A phenylalanine set in a loop, beside a stretch of largely hydrophobic strands, is the most distinctive residue of this site. The target is a type II secretion system protein E domain-containing protein from Lysinibacillus, possibly just one domain of it, and the binder is a helical minibinder of 71 residues. All structures and binding effects here are model predictions, and experiments might show otherwise.

Target sequence: MQNFETVVEKKCEQLLLKAYHFGASDLLLVPESVRYRIYFRKYDKLLQAGELPNELAERMISFYKFLAALDISERRKPQSGSFQKAMEQDQYAFRVSTLPSVFFKESLIIL

Starting binder: SEEARNRTYARLHEAELIIIREKIAAGGSKKRRELLEEIEAALEEIIADPSKVLEINEEAQALMREVEALQ

Computed backbone of the complex, before any changes:
């Protein structure tokens, strides 16, 4: 296991936990030119929760797609799937959607 | 369902419009023409999306007018 892969898995889990503790209904990874933005949706408002370098974000998206049993190599068609993960003491189902962005990279939304 | 997919597209476009608004606000240099062309292309794609969420379309149209006024 490469150090970058270990970092990616930890970042994915930490981000889900942050969204969960924030009470977000949606977690979004949205590309722009040289980076991705992280948004949490709460009370029907998008709040920027951070940024990621493109390399890391793309790896994180691939990991969430892997968990949701999506086609990792398919980046141009919308996809939807789900995975389950224990969040503290409860089992939680996360729904993953991937969509092409107007900024020409793949976006990810987790509910 | 198709409704869930449309809501997902609307959520993505909402985030994209926030990014676009920030790029418009950051303009003001000679690179401005290239930036505005990229913004117009992105707005055209959002407007052309068959999404039925009127609020997204109205906001994209308003931002397009702002971009046109800067030129």
């Amino acid at each position: 296991m490469q150090n970058f892969e270990t970092v990616v898995e930890k970042k994915c889990e930490q981000l889900l936990l942050k969204a969960y503790h924030f009470g977000a209904s949606d977690l979004l990874l949205v590309p722009e030119s040289v980076r991705y933005r992280i948004y949490f949706r709460k009370y029907d408002k998008l709040l920027q929760a951070g940024e990621l370098p493109n390399e890391l974000a793309e790896r994180m998206i691939s990991f969430y797609k892997f968990l949701a049993a999506l086609d990792i190599s398919e980046r141009r068609k919308p996809q939807s799937g789900s995975f389950q993960k224990a969040m503290e003491q409860d089992q939680y189902a996360f729904r993953v959607s991937t969509l092409p962005s107007v900024f020409f990279k793949e976006s990810l939304i987790i509910l | 369902s198709e409704e869930a997919r449309n809501r997902t597209y609307a959520r993505l476009h909402e985030a994209e419009l926030i990014i676009i608004r920030e790029k418009i606000a950051a303009g003001g240099s000679k690179k401005r023409r290239e930036l505005l062309e990229e913004i117009e292309a992105a707005l055209e794609e959002i407007i052309a999306d068959p999404s039925k969420v009127l609020e997204i379309n109205e906001e994209a149209q308003a931002l397009m007018r702002e971009v046109e006024a800067l030129q």

At the start, binder helix 1 lies across the target's strands and reaches that phenylalanine, F103. Each round mutates the parent sequence, meaning the best design so far. Mutations are always in the binder, and target residues are labelled as such.

Round 1 makes Y9F in helix 1, where the tyrosine rests on target L99. If we introduce it, what we see is essentially steady predicted binding, and the parent stays. F9 keeps target L99 and adds P78, which suggests that the ring matters here and the hydroxyl is dispensable.

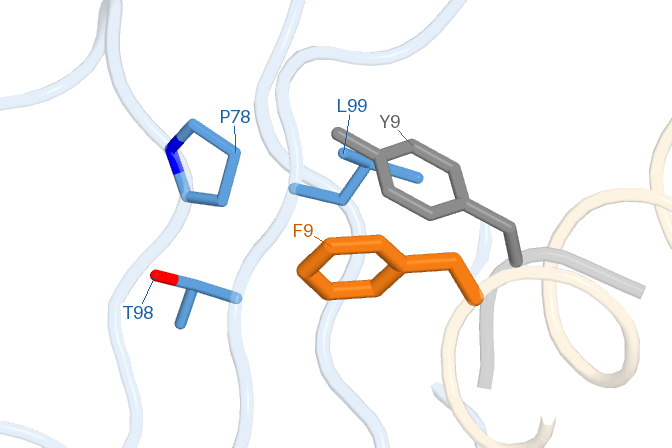
Y9F beside target P78, T98 and L99, with the old side chain gray, the new one orange and target residues blue. Here and below, any dashes link polar atoms that lie close in one sampled model; only those that persist from model to model count as bonds in the text.

Round 2 pairs A15L with I20L in helix 1. A15 sits against target V30 and Y39, and I20 against target F103. The mutant is classed as strongly affinity-reducing in the prediction and is dropped. No reliable pose emerges. Leucine may be too large for the alanine's space, though I20L could also be responsible.

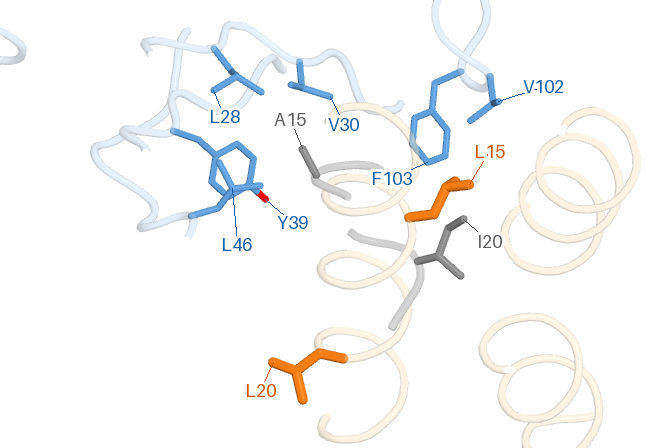
A15L and I20L laid onto the earlier pose, with target V30, Y39 and F103.

Round 3 combines T8V and K23T, near opposite ends of helix 1. T8 touches target L99 and I109, and K23 leans on target F103. This variant's predicted binding is weaker than the parent's, so it is set aside. Its placement is uncertain, and no contacts are available to explain the loss.

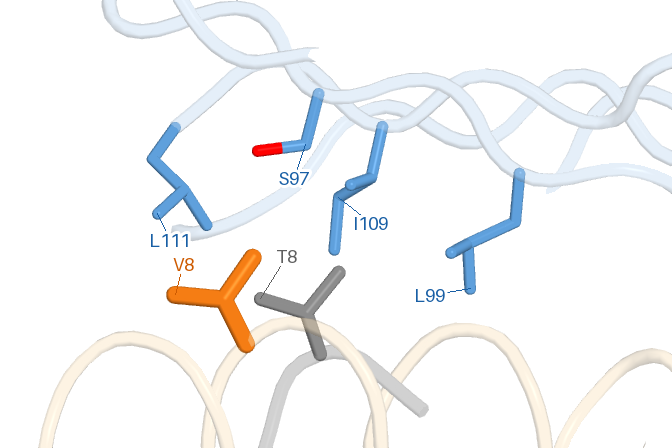
T8V with target S97, L99, I109 and L111.

Round 4 changes the same threonine and lysine through T8A and K23E. Introducing them gives tighter predicted binding, and this becomes the parent sequence. A8 only grazes target S97, I109 and L111, while E23 hydrogen-bonds to target S33. Binder R5, Y9 and L12 gain target S80, P78 and L108 respectively, although helix 1 loses packing on target F103. A smaller residue 8 may let the helix settle differently, but neither mutation is tested alone.

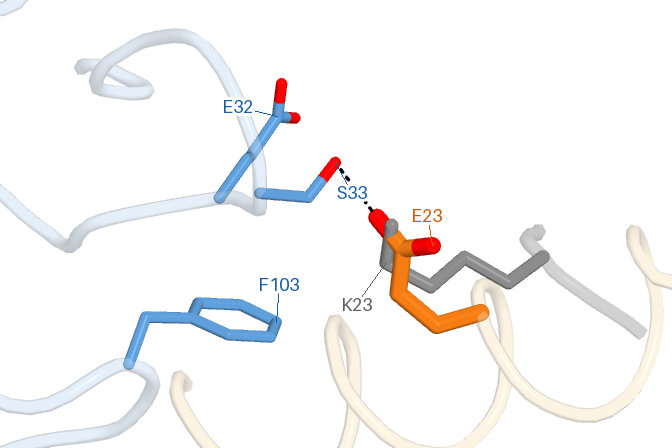
K23E with target E32, S33 and F103.

Round 5 makes A42K in helix 2, where the alanine touches target V102. The computed classification is affinity-neutral, and the parent is retained. K42 keeps that contact and hydrogen-bonds to the backbone of target P100, while binder I20 loses target V102. The gains and losses may simply cancel.

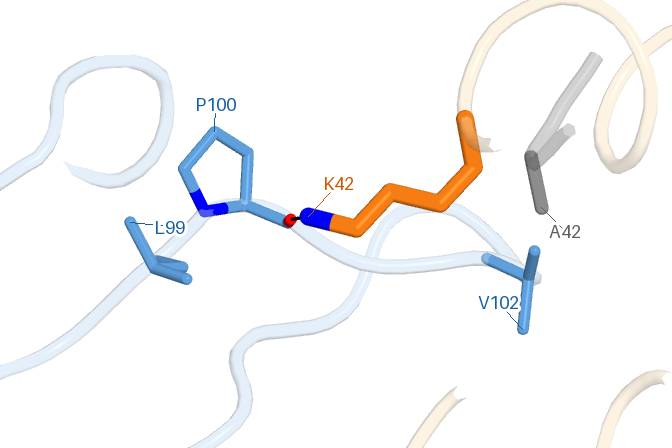
A42K with target L99, P100 and V102.

Round 6 brings R11W and I19F into helix 1. R11 forms a salt bridge with target D26 and lies against target I109 and the like-charged R41; I19 touches target E32 and R37. Binding of this variant is predicted to be weaker than the parent's, and it is discarded. The pose shifts, with W11 against target D26, R41 and L111 and F19 against target E32 and F103. Losing the salt bridge is a plausible cost, as is accommodating the bulky rings.

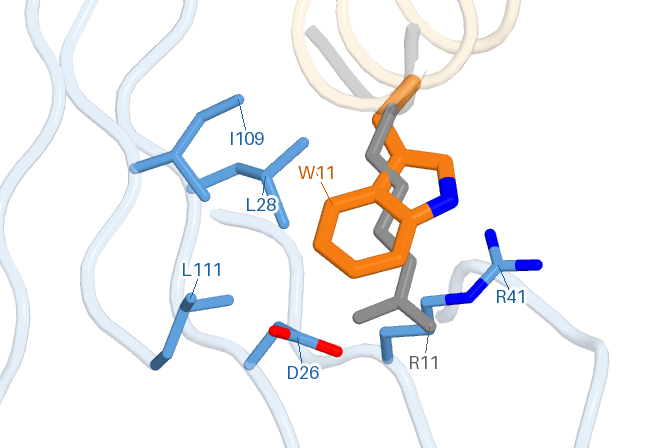
R11W with target D26, R41, I109 and L111.

Round 7 makes E45Y in helix 2, replacing a glutamate that pairs with target R76. With it we see looser predicted binding, so the parent stands. Y45 merely brushes target P100, and binder E16 loses its packing on target S101. The ring seems to find no useful surface, but the cause of the decline is unclear.

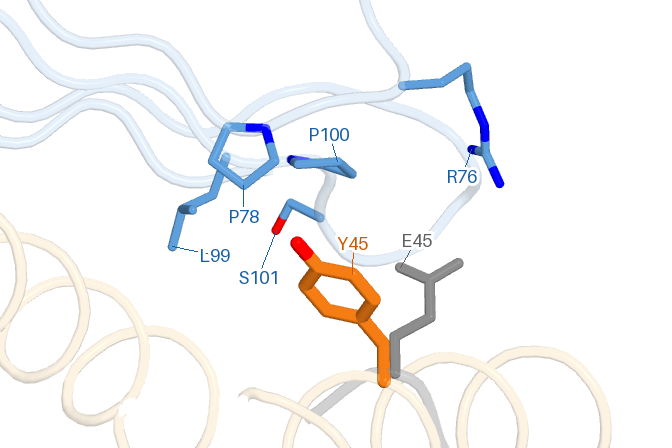
E45Y with target R76, P100 and S101.

Round 8 tries E45R, reversing the charge opposite target R76. The prediction classes it as strongly affinity-enhancing, and it becomes the parent. R45 has no lasting contact with the target, so the old salt bridge appears unnecessary. Binder L12, I18 and I19 gain target L28, L46 and F103 respectively, while a few other contacts lapse. The benefit is probably indirect, through how helix 1 is seated.

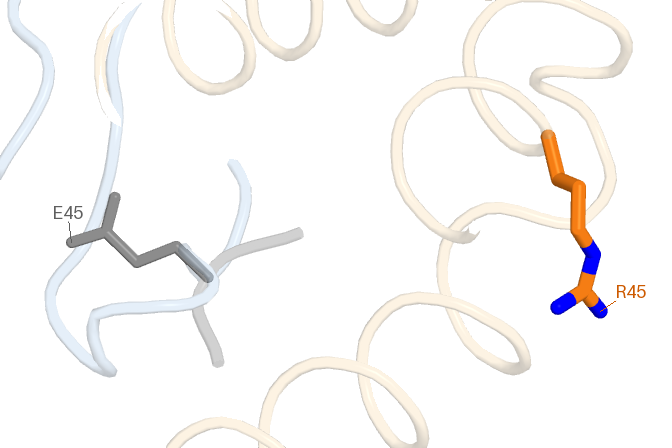
E45R, with the old binder laid onto the new pose and no target residue near enough to draw.

Round 9 makes H13L in helix 1, where the histidine just reaches target L99. The variant's modelled binding is weaker than the parent's, and it is not kept. L13 finds no stable partner and the pose moves, separating binder Y9 from target P78 and reducing R11's packing on target D26 and I109. In this parent, the shift may be what costs binding.

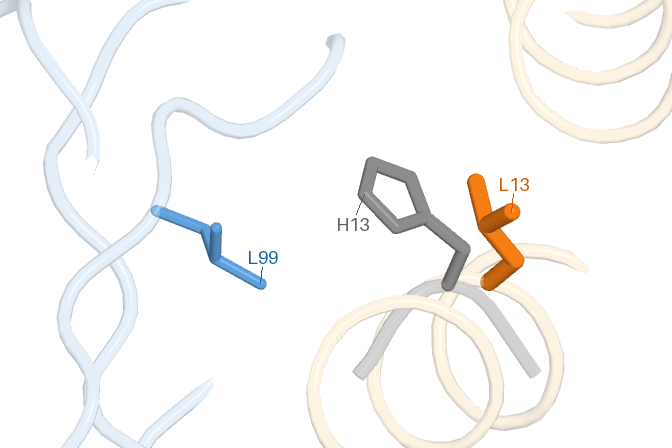
H13L beside target L99.

Round 10 makes L54I in helix 3, at a contact with target P78. Predicted binding holds about steady, leaving the parent unchanged. I54 meets the same proline, which apparently accepts either branching pattern.

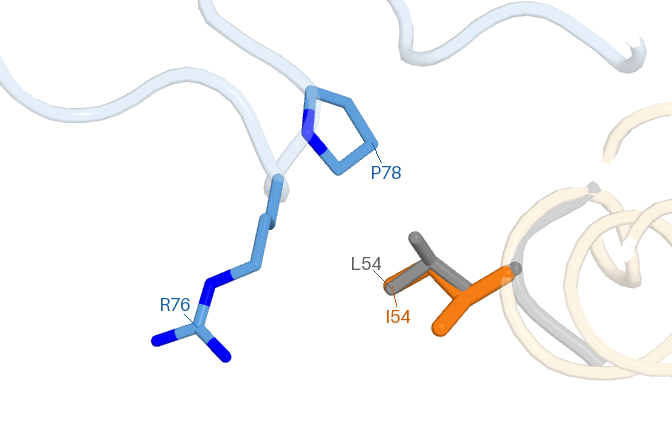
L54I with target R76 and P78.

Round 11 combines A10I, E16L and I19L in helix 1. A10 has no regular partner, E16 lies against target S101, and I19 touches target V30, E32, R37 and F103. The mutant is computed to be strongly affinity-reducing and is dropped. It cannot be placed with confidence. Leucine cannot make the side-chain hydrogen bonds that E16 made in the starting design, but that is only one possible cause.

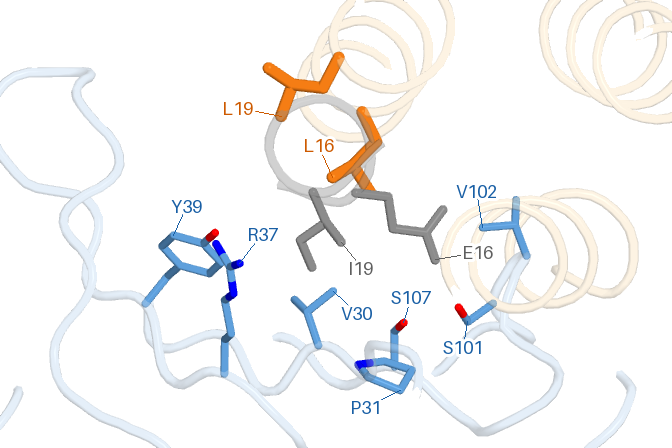
E16L and I19L laid onto the earlier pose, with target V30, R37, S101 and V102.

Round 12 joins L12F in helix 1 to Q61N and E68Q in helix 3. L12 nestles among target L28, L99, S107, L108 and I109. Q61 hydrogen-bonds to the backbone of target S101 and touches target V102 and F104, and E68 also meets F104. Predicted binding is far weaker than that of the parent, which remains. There is no dependable pose. A ring could overfill the leucine's site, although the helix 3 mutations may contribute.

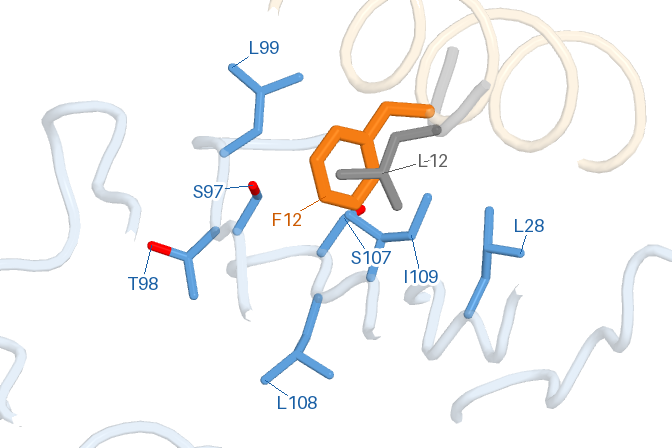
L12F among target L28, L99, S107, L108 and I109.

Round 13 pairs A8I with I39W in helix 2. A8 lightly touches target S97, I109 and L111, and binder I39 skims target V102. Introducing both gives much looser predicted binding, and neither is carried forward. I8 meets target R95 and L111, while W39 spreads along target L99 to V102 and hydrogen-bonds to S101. Binder R11, however, loses packing on target D26, R41 and I109. Added bulk at either position may disturb helix 1.

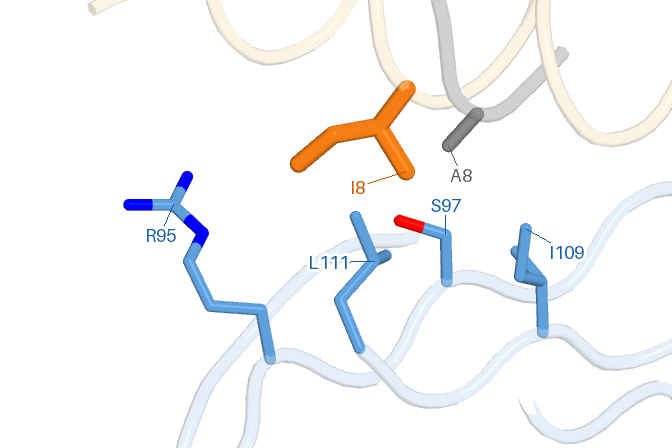
A8I with target R95, S97, I109 and L111.

Round 14 makes S1E at the binder's N-terminus, in faint contact with target R95. Its predicted class is strongly affinity-reducing, so it is discarded. E1 is just as marginal a contact, despite its complementary charge. Far along the helix, binder I18 loses target L46, and I19 and I20 lose target F103. The local chemistry does not explain so large an effect.

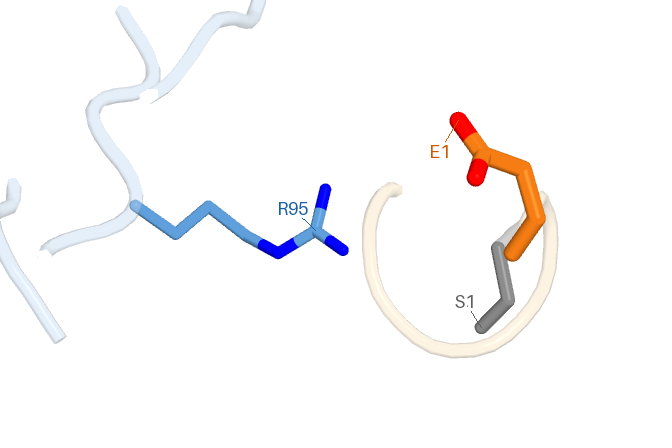
S1E beside target R95.

Round 15 makes I18M in helix 1, where the isoleucine rests on target L46. This variant is expected to bind far more weakly than the parent and is set aside. M18 still touches target L46, but binder I19 loses target R37, and both I19 and I20 leave target F103. The stiffer, branched isoleucine may hold this end of the helix in position better.

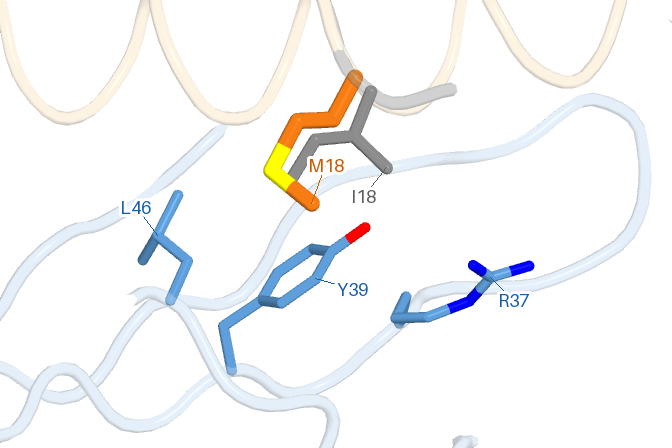
I18M with target R37, Y39 and L46.

Round 16 combines A15G and E22K in helix 1. A15 touches target Y39, and E22 forms a salt bridge with target R37. With these we see looser predicted binding, and the parent stays. G15 hardly reaches target L28, V30, Y39 and L46, and K22 puts a positive charge beside target R37. Repulsion, lost packing and glycine's poor helix propensity could each play a part.

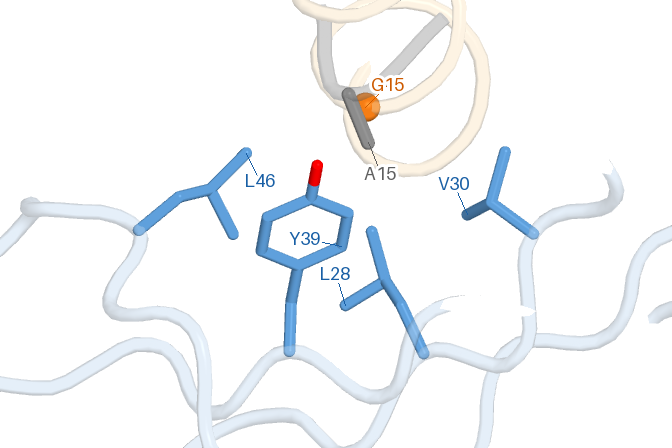
A15G with target L28, V30, Y39 and L46.

Round 17 makes I46G in helix 2, at a binder residue with no persistent target contact. The model classes it as affinity-enhancing, and it becomes the parent. G46 makes no steady contact either, though binder R5 regains target S80. A small adjustment within the binder is possible, but the contacts offer little explanation.

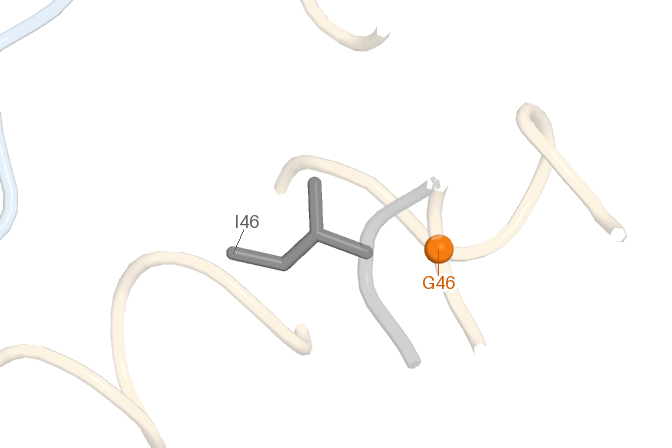
I46G, with no target residue near enough to draw.

Round 18 makes E14P within helix 1, where the glutamate pairs with target R41. The variant's predicted binding is far weaker than the parent's, so it is dropped. P14 touches target L46, while binder R5, Y9 and L12 lose target S80, P78 and L28 respectively. Proline removes both the charge and a backbone hydrogen-bond donor, so it probably distorts the helix as well as breaking the salt bridge.

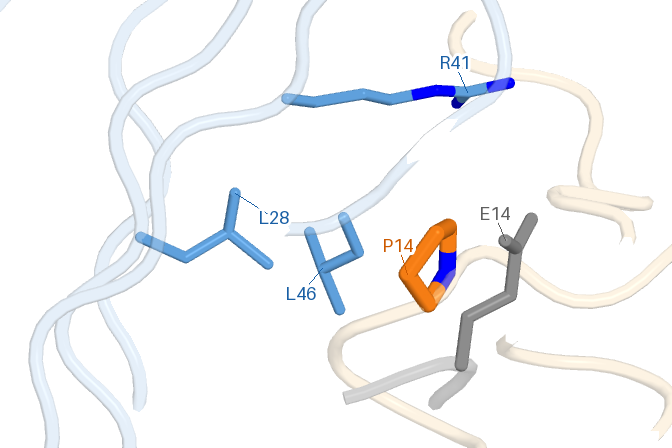
E14P with target L28, R41 and L46.

Round 19 combines Y9F, H13L and Q61V. Y9 lies on target P78, S97 and L99, and H13 grazes target L99. Q61 touches target S101 and F104 and hydrogen-bonds to the S101 backbone. Introducing the set gives tighter predicted binding, and it becomes the parent. F9 and L13 keep their predecessors' contacts, and V61 lies against target V102 and F104. Binder E16 gains a hydrogen bond to target S101, and I20 gains target V102. Valine plausibly suits this hydrophobic surface, but Q61V is never isolated. In earlier parents Y9F was neutral and H13L unfavorable, so context may matter.

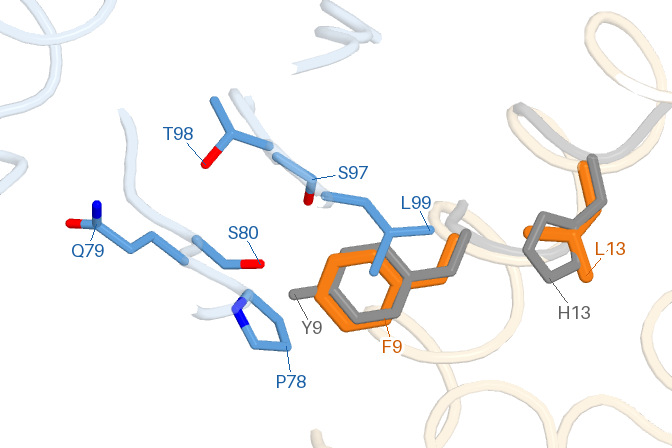
Y9F and H13L with target P78, S97 and L99.

The round 19 design is the best overall, carrying T8A, Y9F, H13L, K23E, E45R, I46G and Q61V. It has a confidently modelled interface and is predicted to bind far better than the start.

Final binder: SEEARNRAFARLLEAELIIIREEIAAGGSKKRRELLEEIEAALERGIADPSKVLEINEEAVALMREVEALQ

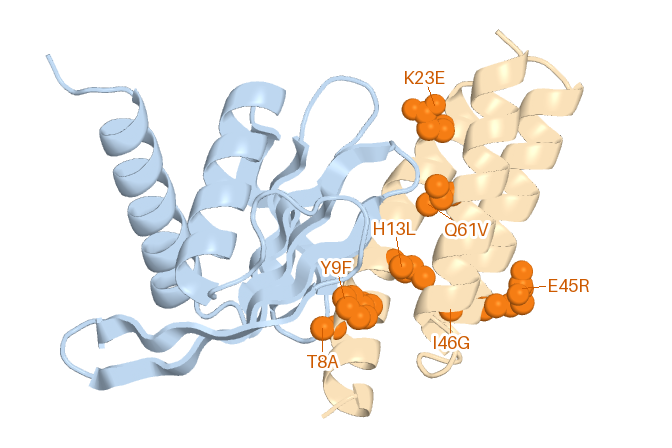
The final complex, with the target pale blue, the binder pale orange and side chains that differ from the start as orange spheres.

For this target, the predictions favor a helix with closely fitted hydrophobic side chains. Binder position 9 takes an aromatic ring against target P78 and L99, and position 12 a leucine among target L28, L99 and I109. Alanines suit positions 8 and 15, and isoleucines at 18, 19 and 20 cover target Y39, L46, V102 and F103. The favored polar partners are binder R11 for target D26, E14 for target R41, E22 for target R37, and E16 for target S101 and the V102 backbone. Helix 3 adds leucine or isoleucine at 54 against target P78, and V61 and M64 against target V102 and F104. Away from direct contact, arginine at binder 45 and glycine at 46 are favored for less obvious reasons.

The predictions disfavor proline at binder 14, methionine at 18, tyrosine at 45 and glutamate at 1. They also caution against extra bulk at 8, 12, 15 or 19 and against removing the charged partners on helix 1, though much of that evidence comes from combined mutations. An added contact is not enough by itself: the favored designs keep helix 1 seated across the target's strands.